# Minibinder design against an Aeromonas SH3b domain-containing protein

The starting design was a helical minibinder of 75 residues, modelled against an SH3b domain-containing protein from Aeromonas.

Target sequence: MRVLLALLSFFAVAVSADEKPQVPYYDWGRCPFEGCTYQQWTTKQEVVARAEPSLAANILFKVPRGQHVEGLTGVVIVEQPGIVKVLKPVTLGYNDKSEGPLLKLKAGEQLYTLASLGEGAMQFWYKGKTYTLDYDYERNQIKYVATPKSQWWVKIRDKQGREGWVAEAKNFAHMDRFE

Starting binder: MVTIREYFGVPSEKRELRRLIYLADFLKKAGNTEDSEFIQSVVKKVQNDPDAEFSKEEMKKVYDLLREKELSQFQ

In silico complex, binder last:
């Protein structure tokens, strides 16, 4: 009776508490690779533009291969967070610890990851807060147990002024400032 | 000829160097030994000399591999 109520309260607290980030997580406006820019793009193959950034959304129009479009914005949708375990005491930071808050961690702690920023940094979620931190490629201090499962949707405008969301962002050329 | 800092427009090569170390490991594990060895050679040159210079063609290859790796995370 009271044990069951305590278990239900514990389950409710565990589900609604700061143990895991809420998913799906929407990182609006993200252009998630080095030099990525929302600008005029060219279709590399036919793309399907939809009413919302969802495969269930209505198809509004298609753009043939080789057409110019405006890349307006995008969203990274994290459907499942990544998991990181701390192996040794470590301090995580951004831009070689010169920007943003420092996050000091003890061995045995666990963190989650969300969207990647694409320039060697990503969002870490720890105890209810999101931190933008360098991705630690020296795996002696932390272990990346699981990668986040995510999608990148982009919103385009064709030359007729029609706007829609495209799931296959890889199907565009000229998406970066290095070309 | 350009340095890492010049090509990416950054004040320090430290972040890019860390990304290239990870990229080389990723490529090796994926069975792309030739591109992994190329990236490792770039890493070694920059570790030895932060002002090491590369052709724009070499840097384009570096960037293309980084981009492909970063995009591979999406469904």
């Amino acid at each position: 009776m009271r044990v069951l109520l305590a278990l239900l309260s514990f389950f409710a607290v565990a589900v609604s508490a700061d143990e895991k980030p809420q998913v799906p997580y929407y990182d609006w406006g993200r252009c998630p690779f080095e030099g990525c820019t929302y600008q005029q793009w060219t279709t590399k193959q036919e793309v399907v533009a939809r009413a919302e950034p969802s495969l269930a959304a209505n198809i509004l129009f298609k753009v043939p291969r080789g057409q110019h479009v405006e890349g307006l914005t995008g969203v990274v949708i994290v459907e499942q967070p990544g998991i990181v375990k701390v192996l040794k005491p470590v301090t995580l930071g951004y831009n070689d610890k010169s920007e943003g808050p420092l996050l000091k961690l003890k061995a045995g702690e666990q963190l989650y990851t969300l969207a990647s920023l694409g320039e060697g940094a990503m969002q870490f979620w720890y105890k209810g807060k999101t931190y933008t931190l360098d991705y630690d490629y020296e795996r002696n201090q932390i272990k990346y147990v699981a990668t986040p499962k995510s999608q990148w949707w982009v919103k385009i405008r064709d030359k007729q002024g029609r706007e829609g969301w495209v799931a296959e962002a890889k199907n565009f050329a000229h998406m970066d400032r290095f070309e | 000829m350009v340095t890492i800092r010049e090509y990416f427009g950054v004040p320090s090569e430290k972040r890019e160097l860390r990304r290239l170390i990870y990229l080389a490991d990723f490529l090796k594990k994926a069975g792309n030994t030739e591109d992994s060895e190329f990236i490792q050679s770039v890493v070694k040159k920059v570790q030895n000399d932060p002002d090491a210079e590369f052709s724009k063609e070499e840097m384009k290859k570096v960037y293309d591999l980084l981009r492909e790796k970063e995009l591979s995370q999406f469904q």

The binder's second helix lay along target loops, where R15 and R18 paired with target D134, and R19 with target E34. Its fourth helix covered target F33, E34 and D176, and F74 in its tail rested among target P32, V76 and W152.

All structures and effects on binding were computed rather than measured. Each design was compared with the baseline, the best design up to that point. Replacements are always in the binder, and target residues are marked as such.

## 1. Y22E, R67E and L71F

Together, Y22E, R67E and L71F were expected to reduce affinity sharply. No reliable pose emerged, so the new contacts were unknown. R67 had paired with target D176 and E179, and a glutamate there would plausibly repel both.

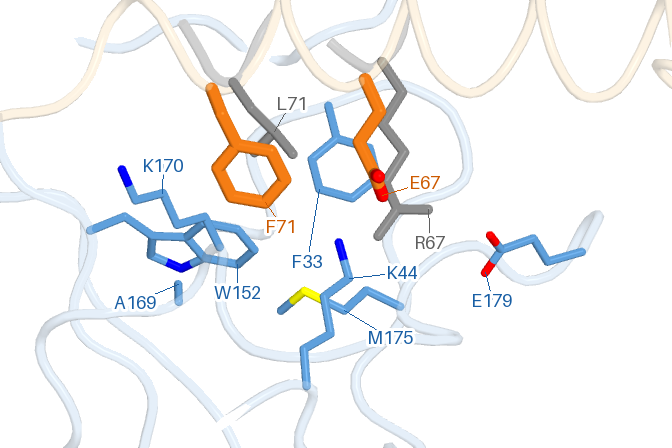
L71F and R67E near target F33, W152 and E179, with old side chains gray, new ones orange and target residues blue. Dashes in these pictures mark polar contacts in a single prediction; the discussion ignores those that don't recur across predictions.

## 2. Y63H

Y63H was predicted to enhance affinity and became the baseline. Histidine kept the tyrosine's hydrogen bond to the target E34 backbone and its packing against target E34, D176 and F178. It added a hydrogen bond to target D176, which probably outweighed binder Y7 and F8 leaving target F178.

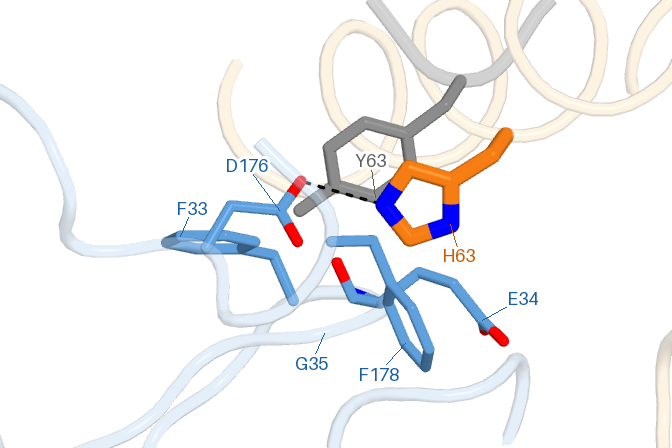
Y63H with target E34, D176 and F178.

## 3. R19E

Affinity was expected to fall with R19E. Glutamate still lay against target E119 and G120 and hydrogen-bonded to the latter's backbone, but the salt bridge to target E34 was gone. This acidic patch appeared to prefer a positive partner.

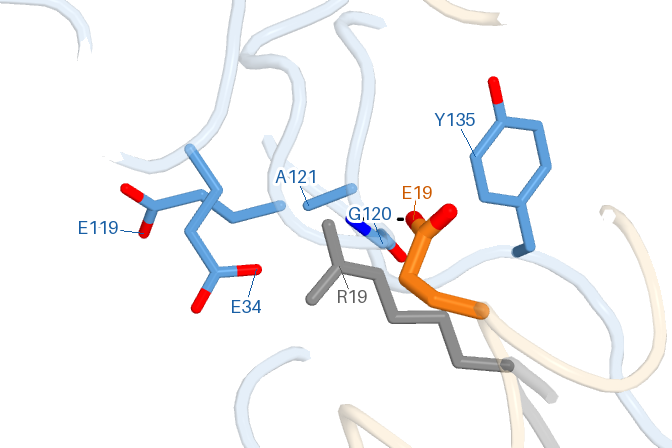
R19E with target E34, E119 and G120.

## 4. F8I, K69L and L71K

Combining F8I, K69L and L71K lowered predicted affinity. The pose shifted, position 8 lost target E34, and position 69 remained peripheral. L71 had packed against target F33 and W152, whereas lysine found no lasting partner, perhaps because its charge suited those rings poorly.

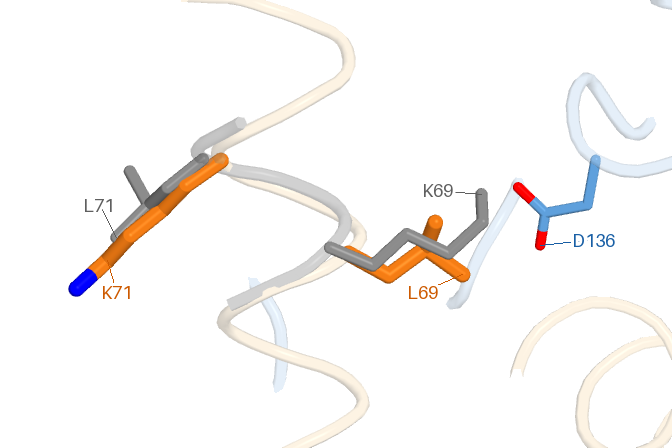
L71K and K69L with target D136, the old binder overlaid on the new pose.

## 5. R19F, K69R and F74I

A large drop in affinity was predicted for R19F, K69R and F74I. Phenylalanine at 19 could not form the salt bridge to target E34, and the smaller I74 no longer reached target V76 or S150. Either loss could have contributed, while position 69 only grazed the target before and after.

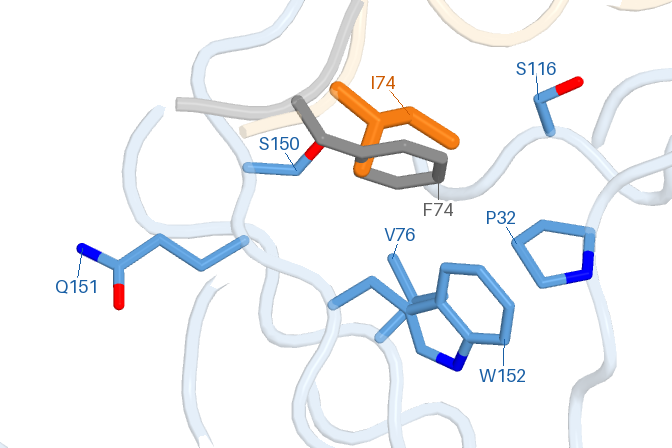
F74I with target P32, V76, S150 and W152.

## 6. R19N, R67M and L71F

The design with R19N, R67M and L71F was expected to have reduced affinity. N19 offered target E34 a hydrogen bond in place of a salt bridge, and M67 kept target F33 but lost target D176. F71 exchanged target F33 for A169 and K170. Removing two charge pairs was a likely cost.

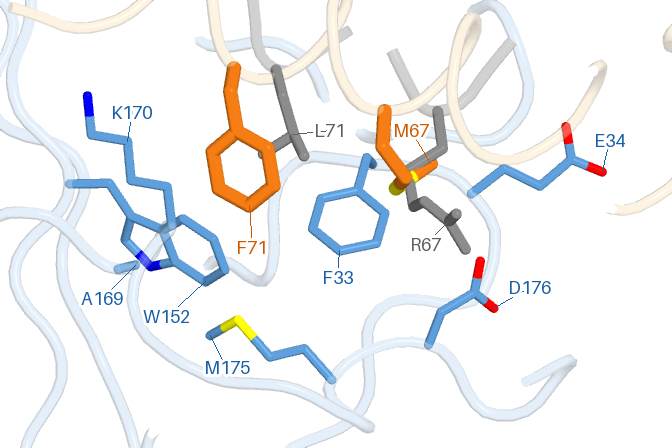
L71F and R67M with target F33, W152, K170 and D176.

## 7. R15F, R19K and E70D

R15F, R19K and E70D together weakened predicted binding. F15 gave up the arginine's salt bridge to target D134 and hydrogen bond to the target E119 backbone. K19 preserved the pairing with target E34, but both it and the shorter D70 lost touch with target G120. Keeping that charge pair was apparently not enough.

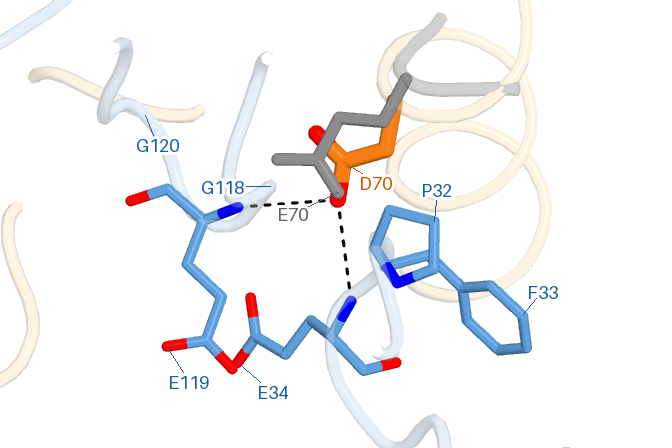
E70D with target F33, E34, E119 and G120.

## 8. R15N, R19Y and Q75L

With R15N, R19Y and Q75L, expected affinity fell steeply. The neutral side chains at 15 and 19 forfeited salt bridges to target D134 and E34, although Y19 hydrogen-bonded to the target E119 backbone. Position 75 also lost its backbone hydrogen bond to target S150.

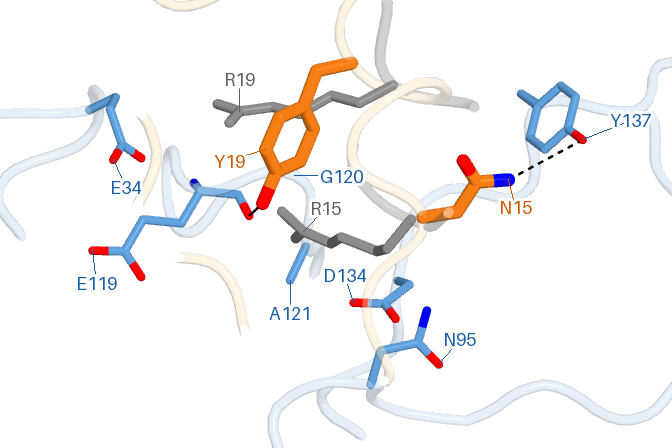
R19Y and R15N with target E34, N95, E119 and D134.

## 9. R19T, F74I and Q75T

Replacing three residues through R19T, F74I and Q75T was expected to reduce affinity greatly. T19 was short and uncharged, losing target E34, and I74 retained only target P32 and W152. T75 kept the backbone link to target S150 and added another hydrogen bond there, seemingly too little to compensate.

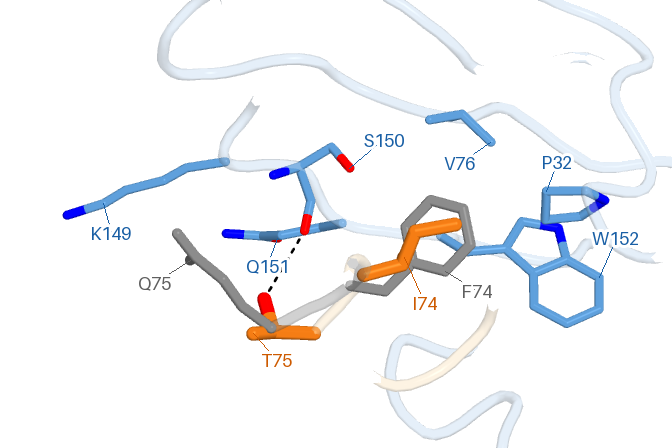
F74I and Q75T with target P32, V76, S150 and W152.

## 10. R67K

R67K left predicted affinity about the same and was not carried forward. Like arginine, lysine packed against target F33 and paired with target D176, and it also reached target E179. Either long, positive side chain seemed to serve.

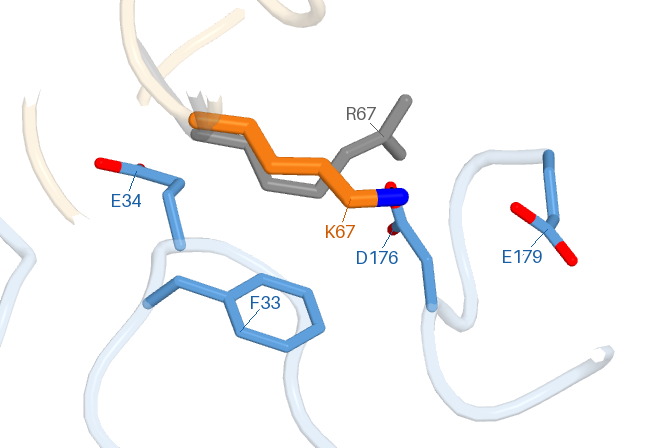
R67K with target F33, D176 and E179.

## 11. I21V

No clear change in affinity was expected from I21V, so the baseline stood. Isoleucine had no persistent target contact and valine merely brushed target R139, consistent with a position outside the main interface.

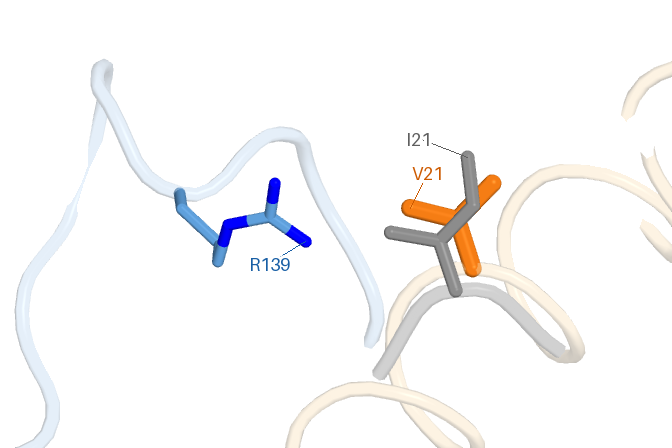
I21V with target R139.

## 12. L71I

Predicted affinity held roughly steady with L71I, which was not adopted. Isoleucine stayed against target F33 and traded target W152 for K170, suggesting that a similarly sized hydrophobic residue could fill the site.

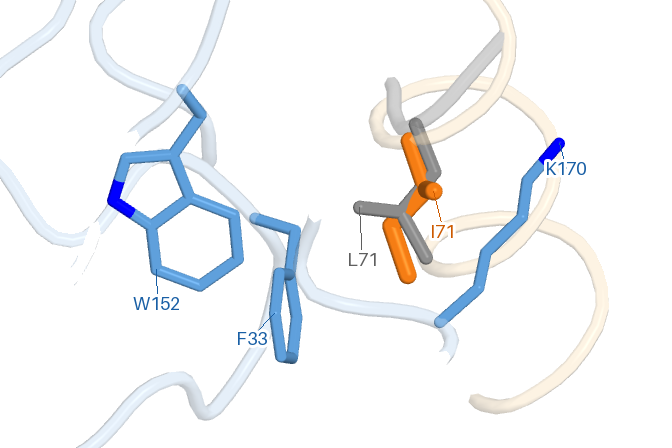
L71I with target F33, W152 and K170.

## 13. R19M, Y22D and E70R

R19M, Y22D and E70R were expected to reduce affinity substantially. M19 lost the salt bridge to target E34 while R70 formed one, and D22 replaced aromatic packing with a salt bridge to target R139. However, E70's hydrogen bonds to the backbone of target E34, E119 and G120 disappeared. They may have been worth more than the new charge pairs.

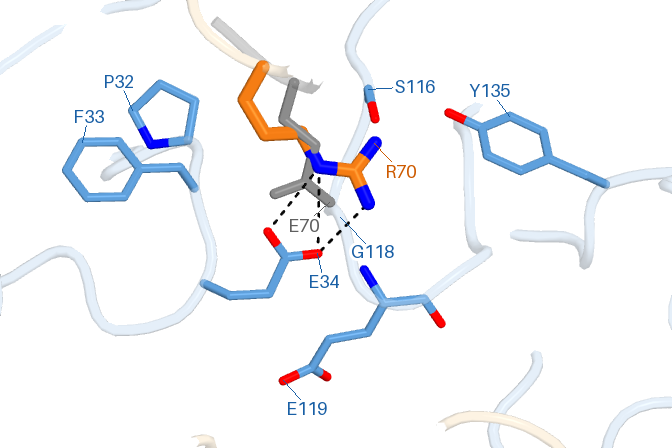
E70R with target F33, E34, G118 and E119.

## 14. R18F, I21K and Q73F

The combination of R18F, I21K and Q73F was expected to enhance affinity, and all three entered the baseline. F73 exchanged a hydrogen bond to target S116 for packing against target S116 and Y135, plus a backbone hydrogen bond to target S150. F18 rested on target E138, where arginine had by then only skimmed the loop, and position 21 still had no stable contact. Binder K69 also paired with target D136. Added aromatic packing may explain the gain, but none of these replacements was tested alone.

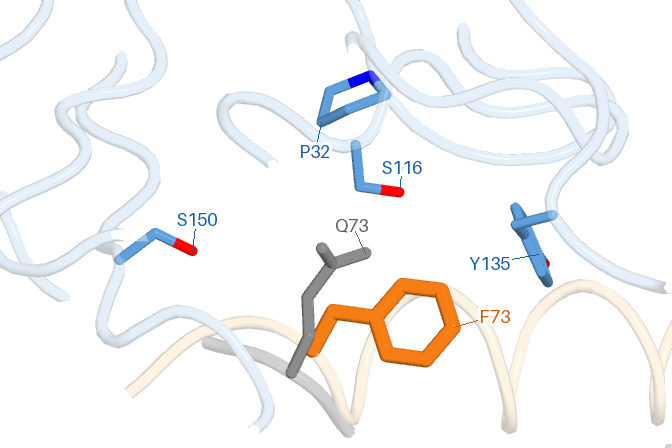
Q73F with target S116, Y135 and S150.

## 15. Y22M, L66K and R67K

Predicted affinity rose with Y22M, L66K and R67K, making this the new baseline. K66 formed a salt bridge to target E34 where leucine had no steady contact, and K67 maintained the one to target D176. M22 surrendered nearly all the tyrosine's contacts with target D136, Y137 and R139, while binder Y7 and F8 returned to target F178. The new charge pair was a plausible contributor, though it was not isolated.

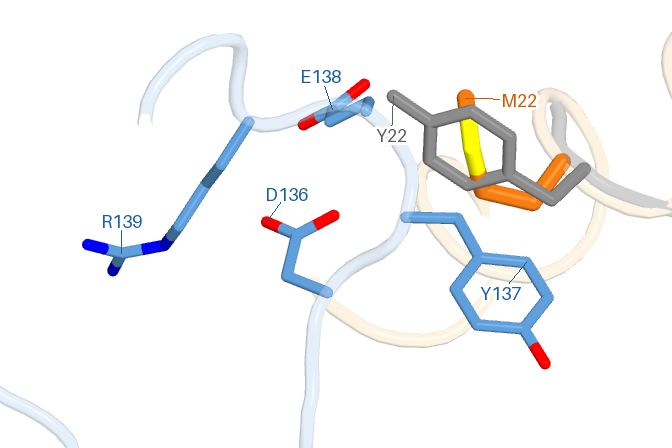
Y22M with target D136, Y137 and R139.

## 16. M22P, H63Y and F74R

M22P, H63Y and F74R brought a severe reduction in expected affinity. No trustworthy pose was obtained, so explanations rested on chemistry. Proline could disrupt the second helix, tyrosine reversed an earlier gain, and arginine put a charge where F74 had packed against target P32, V76 and W152.

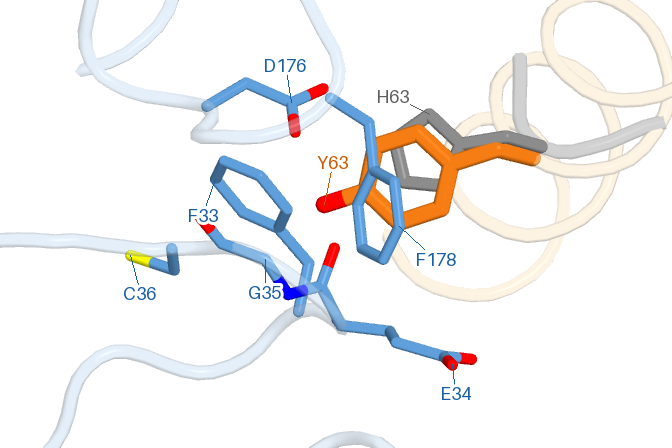
H63Y with target E34, D176 and F178, the variant overlaid on the earlier design's pose.

## 17. Y7I, R19Q and H63Y

Much weaker binding was predicted for Y7I, R19Q and H63Y. I7 lost target F178, Q19 lost the salt bridge to target E34, and Y63 made neither the histidine's hydrogen bond to target D176 nor its packing. The losses spanned three helices and could not be apportioned.

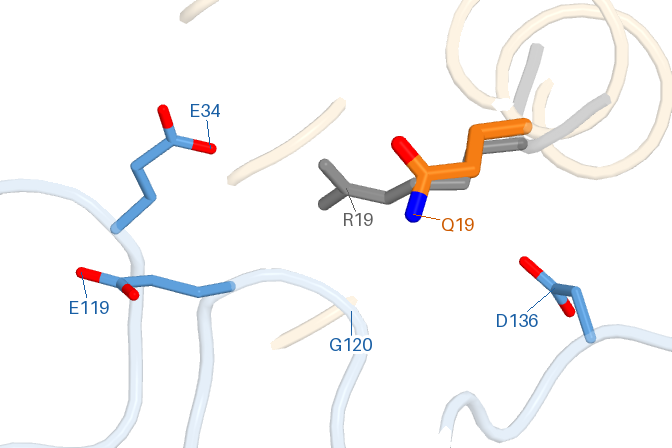
R19Q with target E34, E119, G120 and D136.

## 18. K21Y, K67Y and L71W

Introducing K21Y, K67Y and L71W was expected to reduce affinity markedly. Y21 hardly reached the target, and W71 extended its packing to target A169 and K170. Y67 kept target F33 but lost the salt bridge to target D176, from which binder H63 also loosened. Extra aromatic bulk apparently could not replace those interactions.

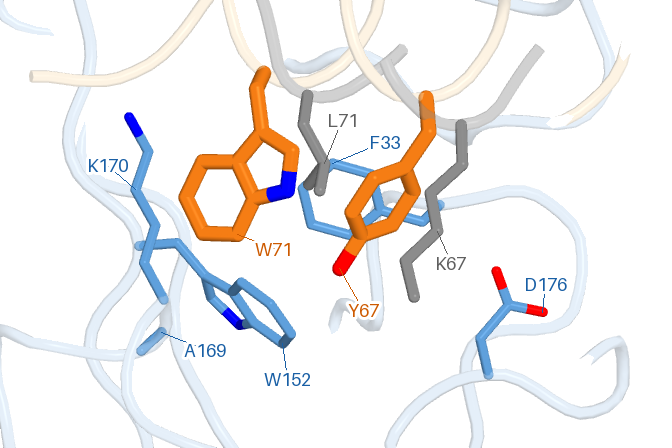
L71W and K67Y with target F33, W152, K170 and D176.

## The final binder

Design 15 was the best overall, carrying R18F, I21K, Y22M, Y63H, L66K, R67K and Q73F. Its interface was modelled with confidence, and its predicted affinity was far above that of the start.

Final binder: MVTIREYFGVPSEKRELFRLKMLADFLKKAGNTEDSEFIQSVVKKVQNDPDAEFSKEEMKKVHDLKKEKELSFFQ

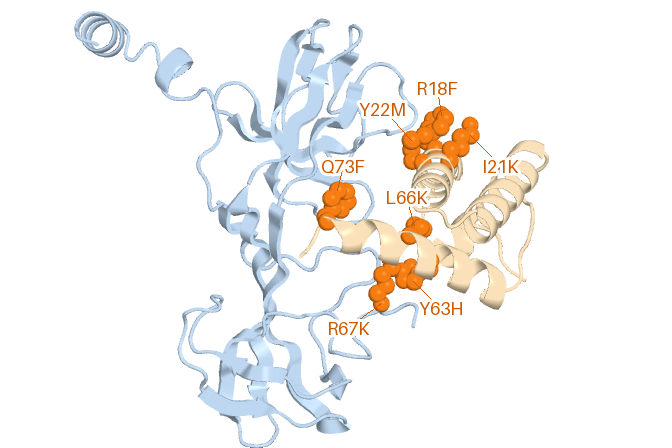
The final complex, with the target pale blue, the binder pale orange and side chains differing from the start as orange spheres.

## What the predictions favored

The predictions favored positive side chains facing the target's acidic loops: R15 at target D134, R19 and K66 at target E34, and lysine or arginine at 67 beside target D176. Histidine at 63, also bonded to target D176, was the only replacement that raised predicted affinity on its own. E70 appeared useful for its hydrogen bonds to the target backbone, despite lying near target E34.

Hydrophobic packing supplied the rest, with leucine or isoleucine at 71 against target F33, F74 against target P32, V76 and W152, and Y7 and F8 on target F178. Phenylalanines at 18 and 73 arrived together in an improved design. Position 21 contributed little direct contact, and the tyrosine at 22 could be spared in the final combination.

The predictions argued against an acid at 19. They also disfavored removing the positive charge at 15, 19 or 67, placing a charged or aromatic residue at 71, and replacing E70 or F74, although those changes were seen only in combinations.